Designing a minibinder for a DUF2007 domain-containing protein

A surface that mixes greasy and polar side chains poses a chemical problem: a binder has to cover the hydrophobic groups while leaving the polar ones with either water or a new partner. The largely helical site considered here, on a DUF2007 domain-containing protein from a Bacillota bacterium, is such a surface. All structures and outcomes below are computational predictions, untested by experiment.

The target sequence is: MRDNRKDELVTLIEVDTLVRADLIRSILQGSGIPSYIPDEGFGSAYGGVFGLKIKVRREDLAKAREVLEGKS

The starting binder, a helical protein of 94 residues, is: LGPNSFLGIMLEVVDELVAIIKKFERKLEAAGEPMSEKALKKLGKILEKGAEKALKRTIKKRGVKDKKYIKKLKKLAKKTPKRLIPQPKAAAAQ

A model of the two together, with the target as the first chain:
Amino acid sequence: MRDNRKDELVTLIEVDTLVRADLIRSILQGSGIPSYIPDEGFGSAYGGVFGLKIKVRREDLAKAREVLEGKS
Amino acid sequence: LGPNSFLGIMLEVVDELVAIIKKFERKLEAAGEPMSEKALKKLGKILEKGAEKALKRTIKKRGVKDKKYIKKLKKLAKKTPKRLIPQPKAAAAQ
């Protein structure tokens, strides 16, 4: 039986522009952490509905937070 | 995350670069000029200098002293302008 919690996506942080989302994904990519934004195209238009949710795998959440803080 | 976190510092740099891009775009629009490949190269150079200056100012304002941390910030700041604008085809061909 496969452990599906590895693949569970959880919200790391919410931002209101694609530029800010891209910065965060660039930081995570530099530390080898995959990220996902399910509403990427929608939130960029006018920022009105949004919060662009940047999601990571559950197993990566703690590391992703440390990377963004600058502790790792 | 606080303003002194890695993300908080880089967000301040990015906000400055976005302001530079918007100002550049308004100047082109006022002149009736498109965002040509030449204009993109000029914008890239402006953003490169802008990122360096914005990071230095932010590091000083926040009192950041950790040399490894500053090195990581500088590395990302150098990469950030190209992520904000399309890559010129002429540069890729070289």

Each candidate carries one or more substitutions in the binder and is compared with the reference, meaning the best design up to that point.

Phe6→Leu is predicted to be beneficial. In the binder's first helix, Phe6 rests against the target's Ile27 and forms backbone hydrogen bonds with its Leu68 and Glu69. Leucine keeps these interactions and also meets target Gly70, perhaps because a smaller, more flexible side chain settles more easily here. This candidate becomes the reference.

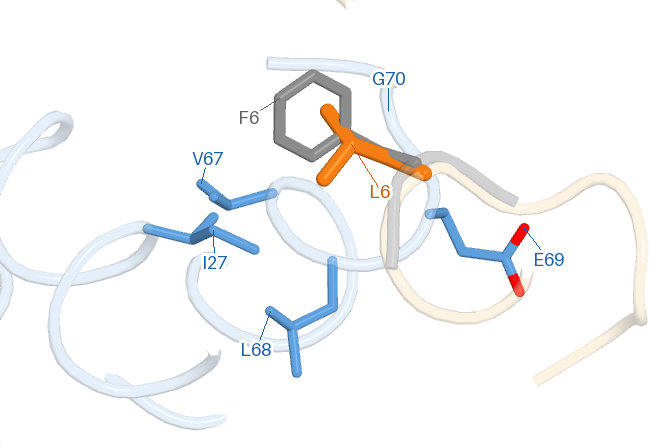
Phe6→Leu is shown with the old side chain in gray, the new one in orange, and target residues including Ile27, Leu68 and Gly70 in blue. Dashes in these pictures mark polar contacts in a single prediction; only those that persist from model to model count as bonds in the text.

Leu84→Trp leaves predicted binding essentially unchanged. This third-helix position touches the target's Val19 with either side chain, while a backbone hydrogen bond to target Tyr46 gives way to a hydrogen bond with target Asp22. The exchange may be roughly even, and Leu84 stays.

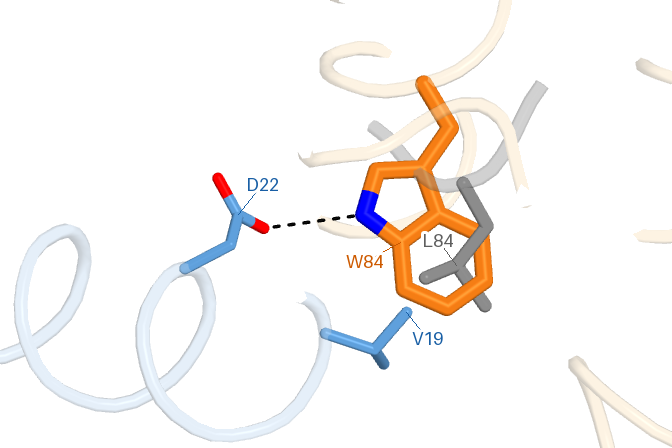
Leu84→Trp is shown beside target Val19 and Asp22.

The candidate Val14→Tyr/Tyr69→Phe ranks worse. Tyrosine at position 14, in the first helix, keeps valine's contact with target Leu23 and adds target Val19, while position 69, in the third helix, only grazes the target before and after. The bulky ring at 14 may fit awkwardly, but neither substitution is tested alone, and both are dropped.

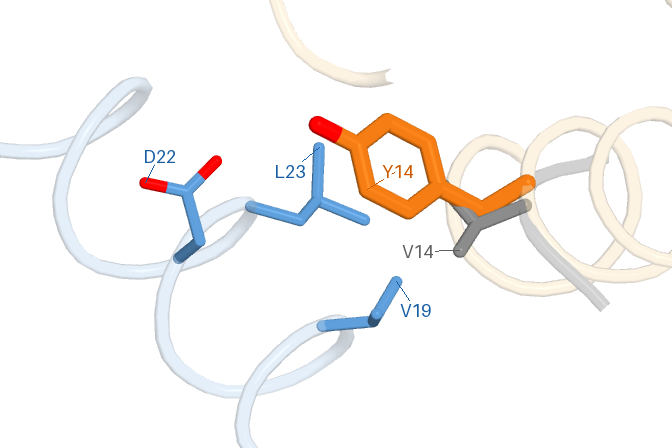
Val14→Tyr is shown with target Val19, Asp22 and Leu23.

Leu6→His is predicted to weaken binding greatly. Leucine lies against the target's Ile27 and Gly70, whereas the histidine variant cannot be placed reliably on the target, so its contacts are unknown. A polar ring may be poorly suited to a spot so close to the backbone hydrogen bonds. Leucine is retained.

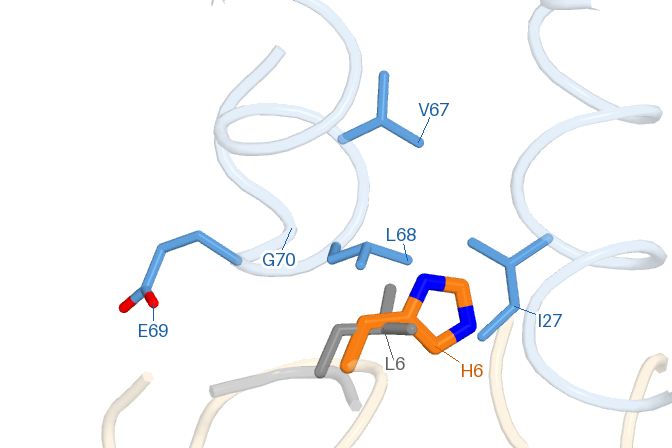
Leu6→His is shown with target Ile27 and Val67 through Gly70.

With Glu25→Trp, predicted binding is reduced. The first-helix glutamate brushes the target's Tyr46, but tryptophan finds no lasting partner, and binder Leu84 loses contact with target Val19. A large hydrophobic ring presumably offers little when it has nothing to cover. The reference keeps Glu25.

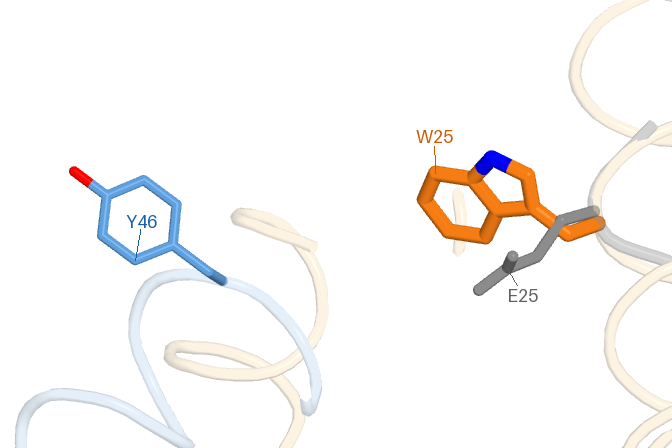
Glu25→Trp is shown with target Tyr46.

Leu76→Gln is predicted to strengthen binding. Although this third-helix leucine touches the target's Leu23 and Ile27 in the starting design, it has no persistent contact in the current reference. Glutamine hydrogen-bonds to target Ser26 and lies against Ile27, which suggests that an amide on a short hydrocarbon stem suits this boundary between polar and greasy surface. Elsewhere, binder Leu7 gains target Leu23 and binder Leu84 loses target Val19. Gln76 is carried forward.

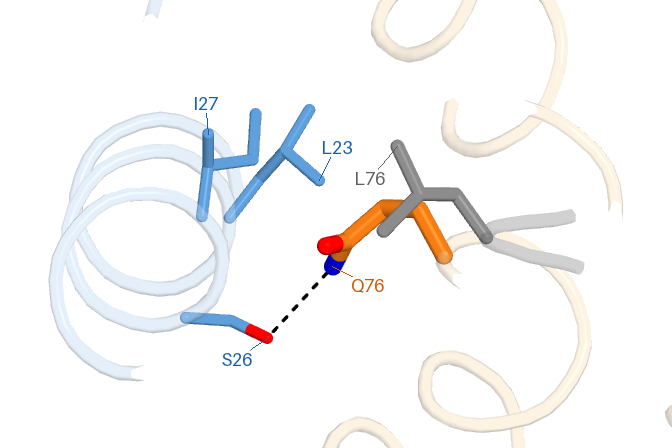
Leu76→Gln is shown beside target Leu23, Ser26 and Ile27.

Gln87→Leu is predicted to be neutral. Neither side chain engages the target consistently from this third-helix position, so the added hydrophobicity probably goes unused. Gln87 remains.

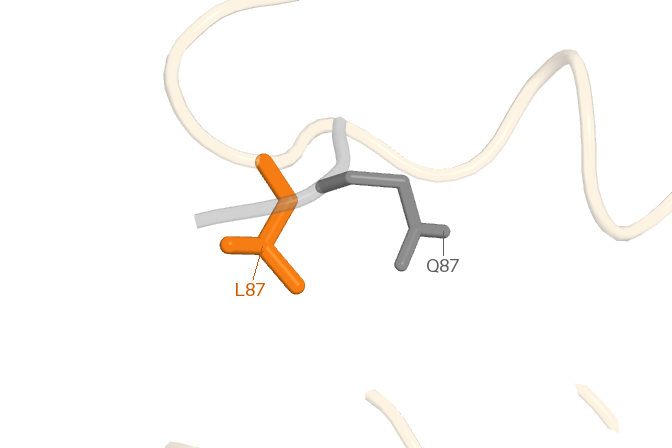
Gln87→Leu is shown with no target residue near enough to be drawn.

Leu6→Trp/Leu7→Val ranks far worse. In the reference, both leucines make backbone hydrogen bonds to the target, and Leu7 nestles among its Leu23, Ile24 and Leu68. The candidate yields no trustworthy bound arrangement. Tryptophan may crowd position 6, or valine may underfill the space at 7, but the effects cannot be separated. Neither is kept.

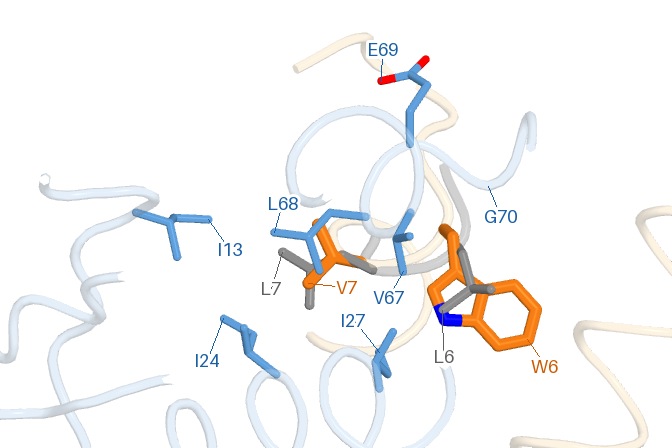
Leu6→Trp/Leu7→Val is shown with target residues including Ile24, Ile27 and Leu68.

Leu7→Ile is predicted to be deleterious. Isoleucine reaches the same target residues, Leu23, Ile24 and Leu68, and preserves the backbone hydrogen bond, yet binder Gln76 loses its bond to target Ser26. Isoleucine branches closer to the backbone than leucine, and this may shift the binder enough to disturb a contact on another helix. Leu7 stays.

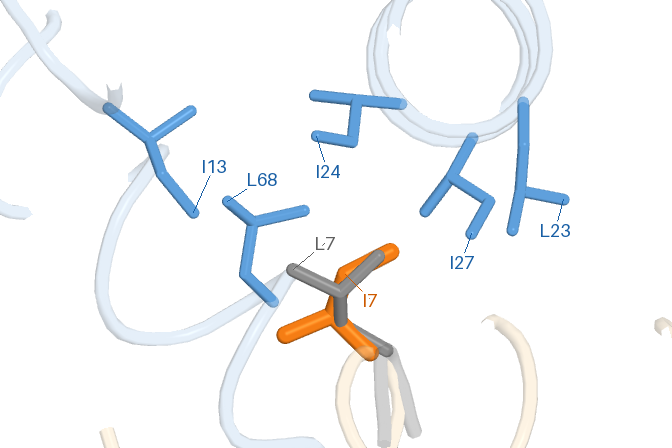
Leu7→Ile is shown among target residues including Leu23, Ile24 and Leu68.

Arg83→Lys reduces predicted binding. From the third helix, arginine forms a salt bridge with the target's Asp22, leans on its Ser26 and hydrogen-bonds to its Gln29. Lysine keeps only the Ser26 contact, and binder Leu6 and Leu7 lose target Gly70 and Leu23, respectively. Positive charge alone seems unable to replace arginine's broad, hydrogen-bonding guanidinium group, and Arg83 is retained.

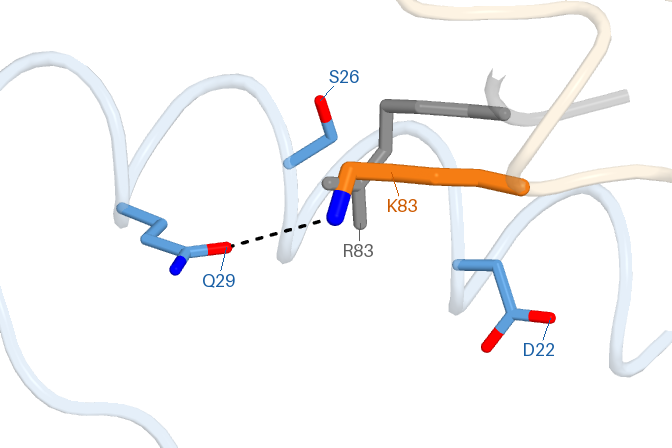
Arg83→Lys is shown with target Asp22, Ser26 and Gln29.

For Leu7→Trp/Asp15→Ser, predicted binding is sharply reduced. Tryptophan keeps leucine's partners and extends to the target's Ile13, Val15 and Arg20. However, serine gives up the salt bridge from first-helix Asp15 to target Arg20, and binder Leu11 loses target Leu23. Crowding, the missing charge pair or both could be responsible, and the candidate is discarded despite the ring's wider reach.

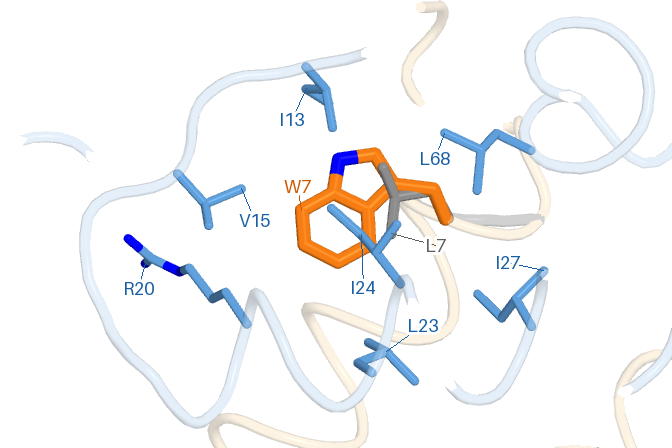
Leu7→Trp is shown with target residues including Ile13, Val15, Arg20 and Leu68.

Lys41→Arg/Pro88→Val improves predicted binding. Position 41, in the second helix, has no sustained contact with the target in either form. At 88, in the third helix, proline has none either, and valine only skims the target's Tyr46. The clearer change is in the first helix, where binder Val18, Ile21 and Lys22 now gather against Tyr46. Proline disrupts helices, so its removal may let the binder settle differently, though a contribution from Arg41 cannot be excluded. Both substitutions enter the reference.

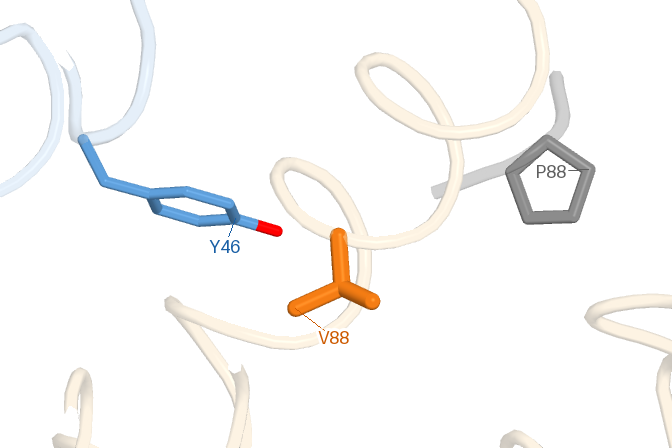
Pro88→Val is shown near target Tyr46, with the old binder superimposed on the new pose.

Leu7→Tyr/Arg83→Gln is predicted to weaken binding. Tyrosine adds the target's Ile13 and Ile27 to leucine's contacts, while glutamine hydrogen-bonds to target Ser26 but forfeits the salt bridge to target Asp22. Binder Gln87 gains a hydrogen bond to Asp22, and binder Tyr69 meets target Gly70. An oversized residue at 7 is a plausible cause, but the change at 83 may share in it. The reference stands.

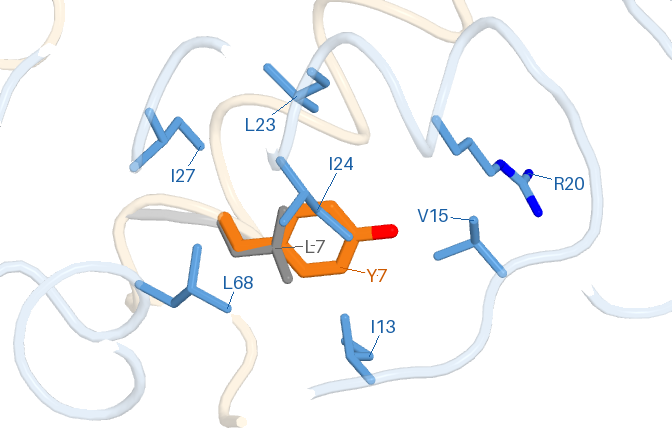
Leu7→Tyr is shown with target residues including Ile13, Leu23, Ile27 and Leu68.

Val88→Ile ranks about level with the reference. Both side chains make only glancing contact with target Tyr46, so the extra carbon probably buries little surface. Binder Gln87 comes to touch target Asp22 without evident benefit, and Val88 is kept.

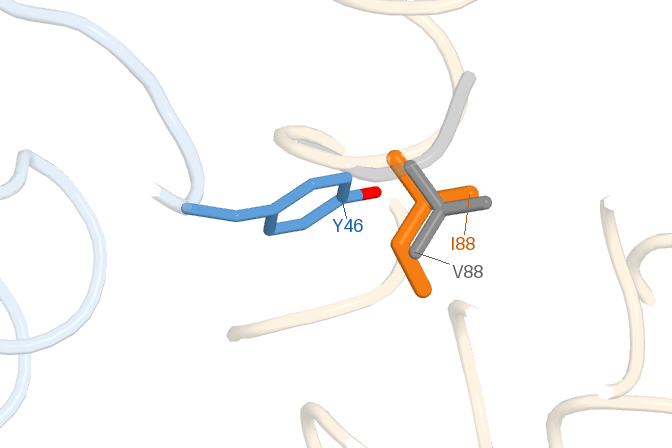
Val88→Ile is shown near target Tyr46.

Predicted binding is essentially unchanged by Leu6→Arg. Arginine preserves the contacts with the target's Ile27 and Gly70 and the backbone hydrogen bonds to its Leu68 and Glu69, although binder Leu7 loses target Leu23. Unlike histidine, arginine has a long, flexible stem that may stand in for leucine while carrying its polar end toward water. Leu6 remains in the reference.

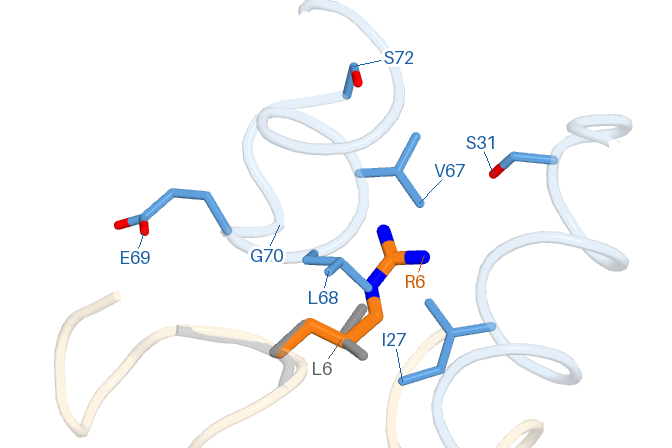
Leu6→Arg is shown with target residues including Ile27, Ser31, Glu69 and Gly70.

Arg83→His is predicted to be neutral. The salt bridge to target Asp22 disappears, but histidine both touches and hydrogen-bonds to target Ser26, and binder Gln87 picks up a hydrogen bond to Asp22. These replacements, absent with lysine, may explain why histidine is tolerated. Arg83 stays, although its salt bridge appears replaceable.

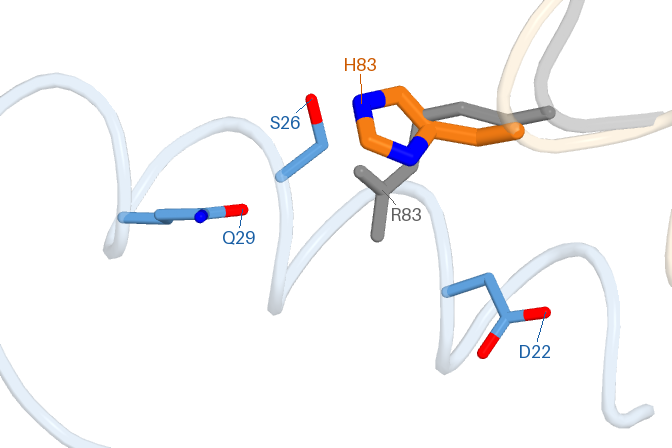
Arg83→His is shown beside target Asp22, Ser26 and Gln29.

Lys22→Arg/Leu84→Val is predicted to be strongly deleterious. Arginine fails to maintain lysine's contact with the target's Tyr46, and binder Val18 and Ile21 lose that ring too. The shorter valine scarcely reaches target Val19, and binder Leu7 loses target Leu23. Loosened packing across the interface probably accounts for the result, but it cannot be assigned to either substitution alone. Both are rejected.

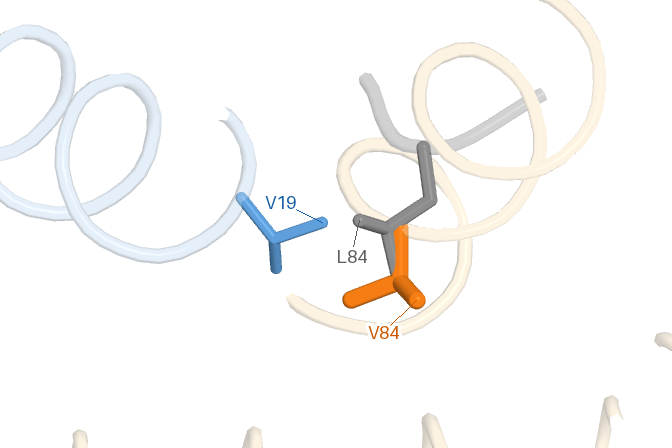
Leu84→Val is shown with target Val19.

Leu6→Phe ranks about the same as the reference. Restoring the starting residue keeps the contact with target Ile27 and the backbone hydrogen bonds, and loses target Gly70. The contacts do not explain why leucine's earlier advantage has faded, though the value of a residue may depend on substitutions made elsewhere. Leu6 is retained.

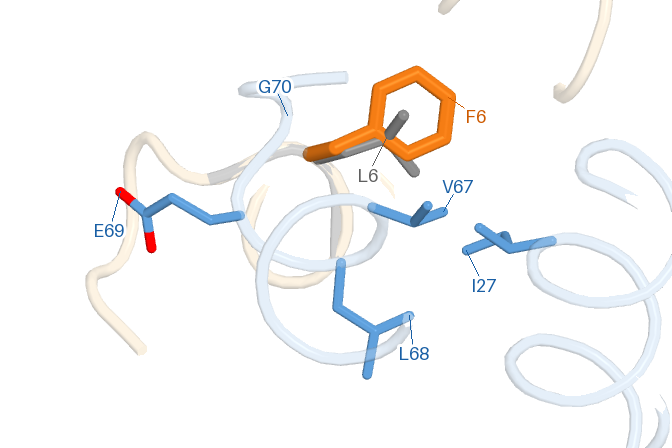
Leu6→Phe is shown with target Ile27 and Val67 through Gly70.

The best design overall carries Phe6→Leu/Lys41→Arg/Leu76→Gln/Pro88→Val. It ranks far better than the starting binder, and its interface is predicted with confidence.

Its sequence is: LGPNSLLGIMLEVVDELVAIIKKFERKLEAAGEPMSEKALRKLGKILEKGAEKALKRTIKKRGVKDKKYIKKLKKQAKKTPKRLIPQVKAAAAQ

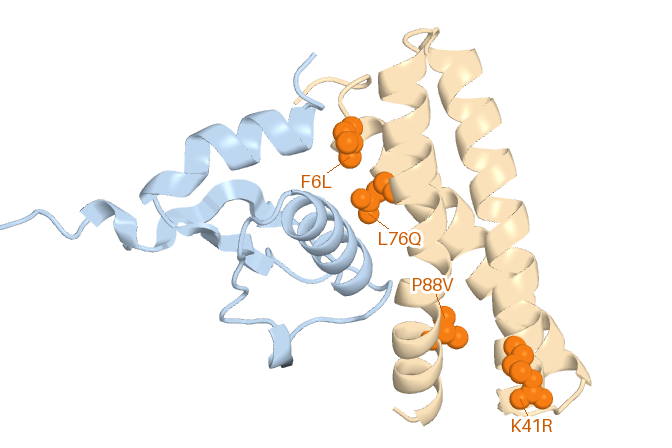
The final complex is shown with the target in pale blue, the binder in pale orange, and the side chains that differ from the start as orange spheres.

The predictions favor a binder whose first helix covers the target's hydrophobic Leu23, Ile24, Ile27 and Leu68, using binder Leu6, Leu7, Met10, Leu11 and Val14, with backbone hydrogen bonds to target Leu68 and Glu69. Leucine is preferred at position 7: every candidate replacing it ranks worse, although only isoleucine is tested alone. Position 6 is more permissive, accepting leucine, phenylalanine or arginine, but not histidine.

Around this core, the models favor polar partners for polar target residues: glutamine at binder position 76 for Ser26, and arginine at 83 for Asp22, with histidine a comparable alternative. Binder Asp15 pairs with target Arg20, though its separate value is untested. The best design also surrounds target Tyr46 with binder Val18, Ile21, Lys22, Glu25 and Ala91, and covers target Val19 with binder Leu84 and Gln87. At nearby position 88, valine and isoleucine serve about equally well.

The predictions argue against tryptophan at binder position 25 and lysine at 83 and, less directly, against large aromatic rings at 7 or 14 and changes that loosen the packing on target Tyr46 and Val19. Throughout, they favor side chains that match the local shape and polarity over those that merely touch more of the target.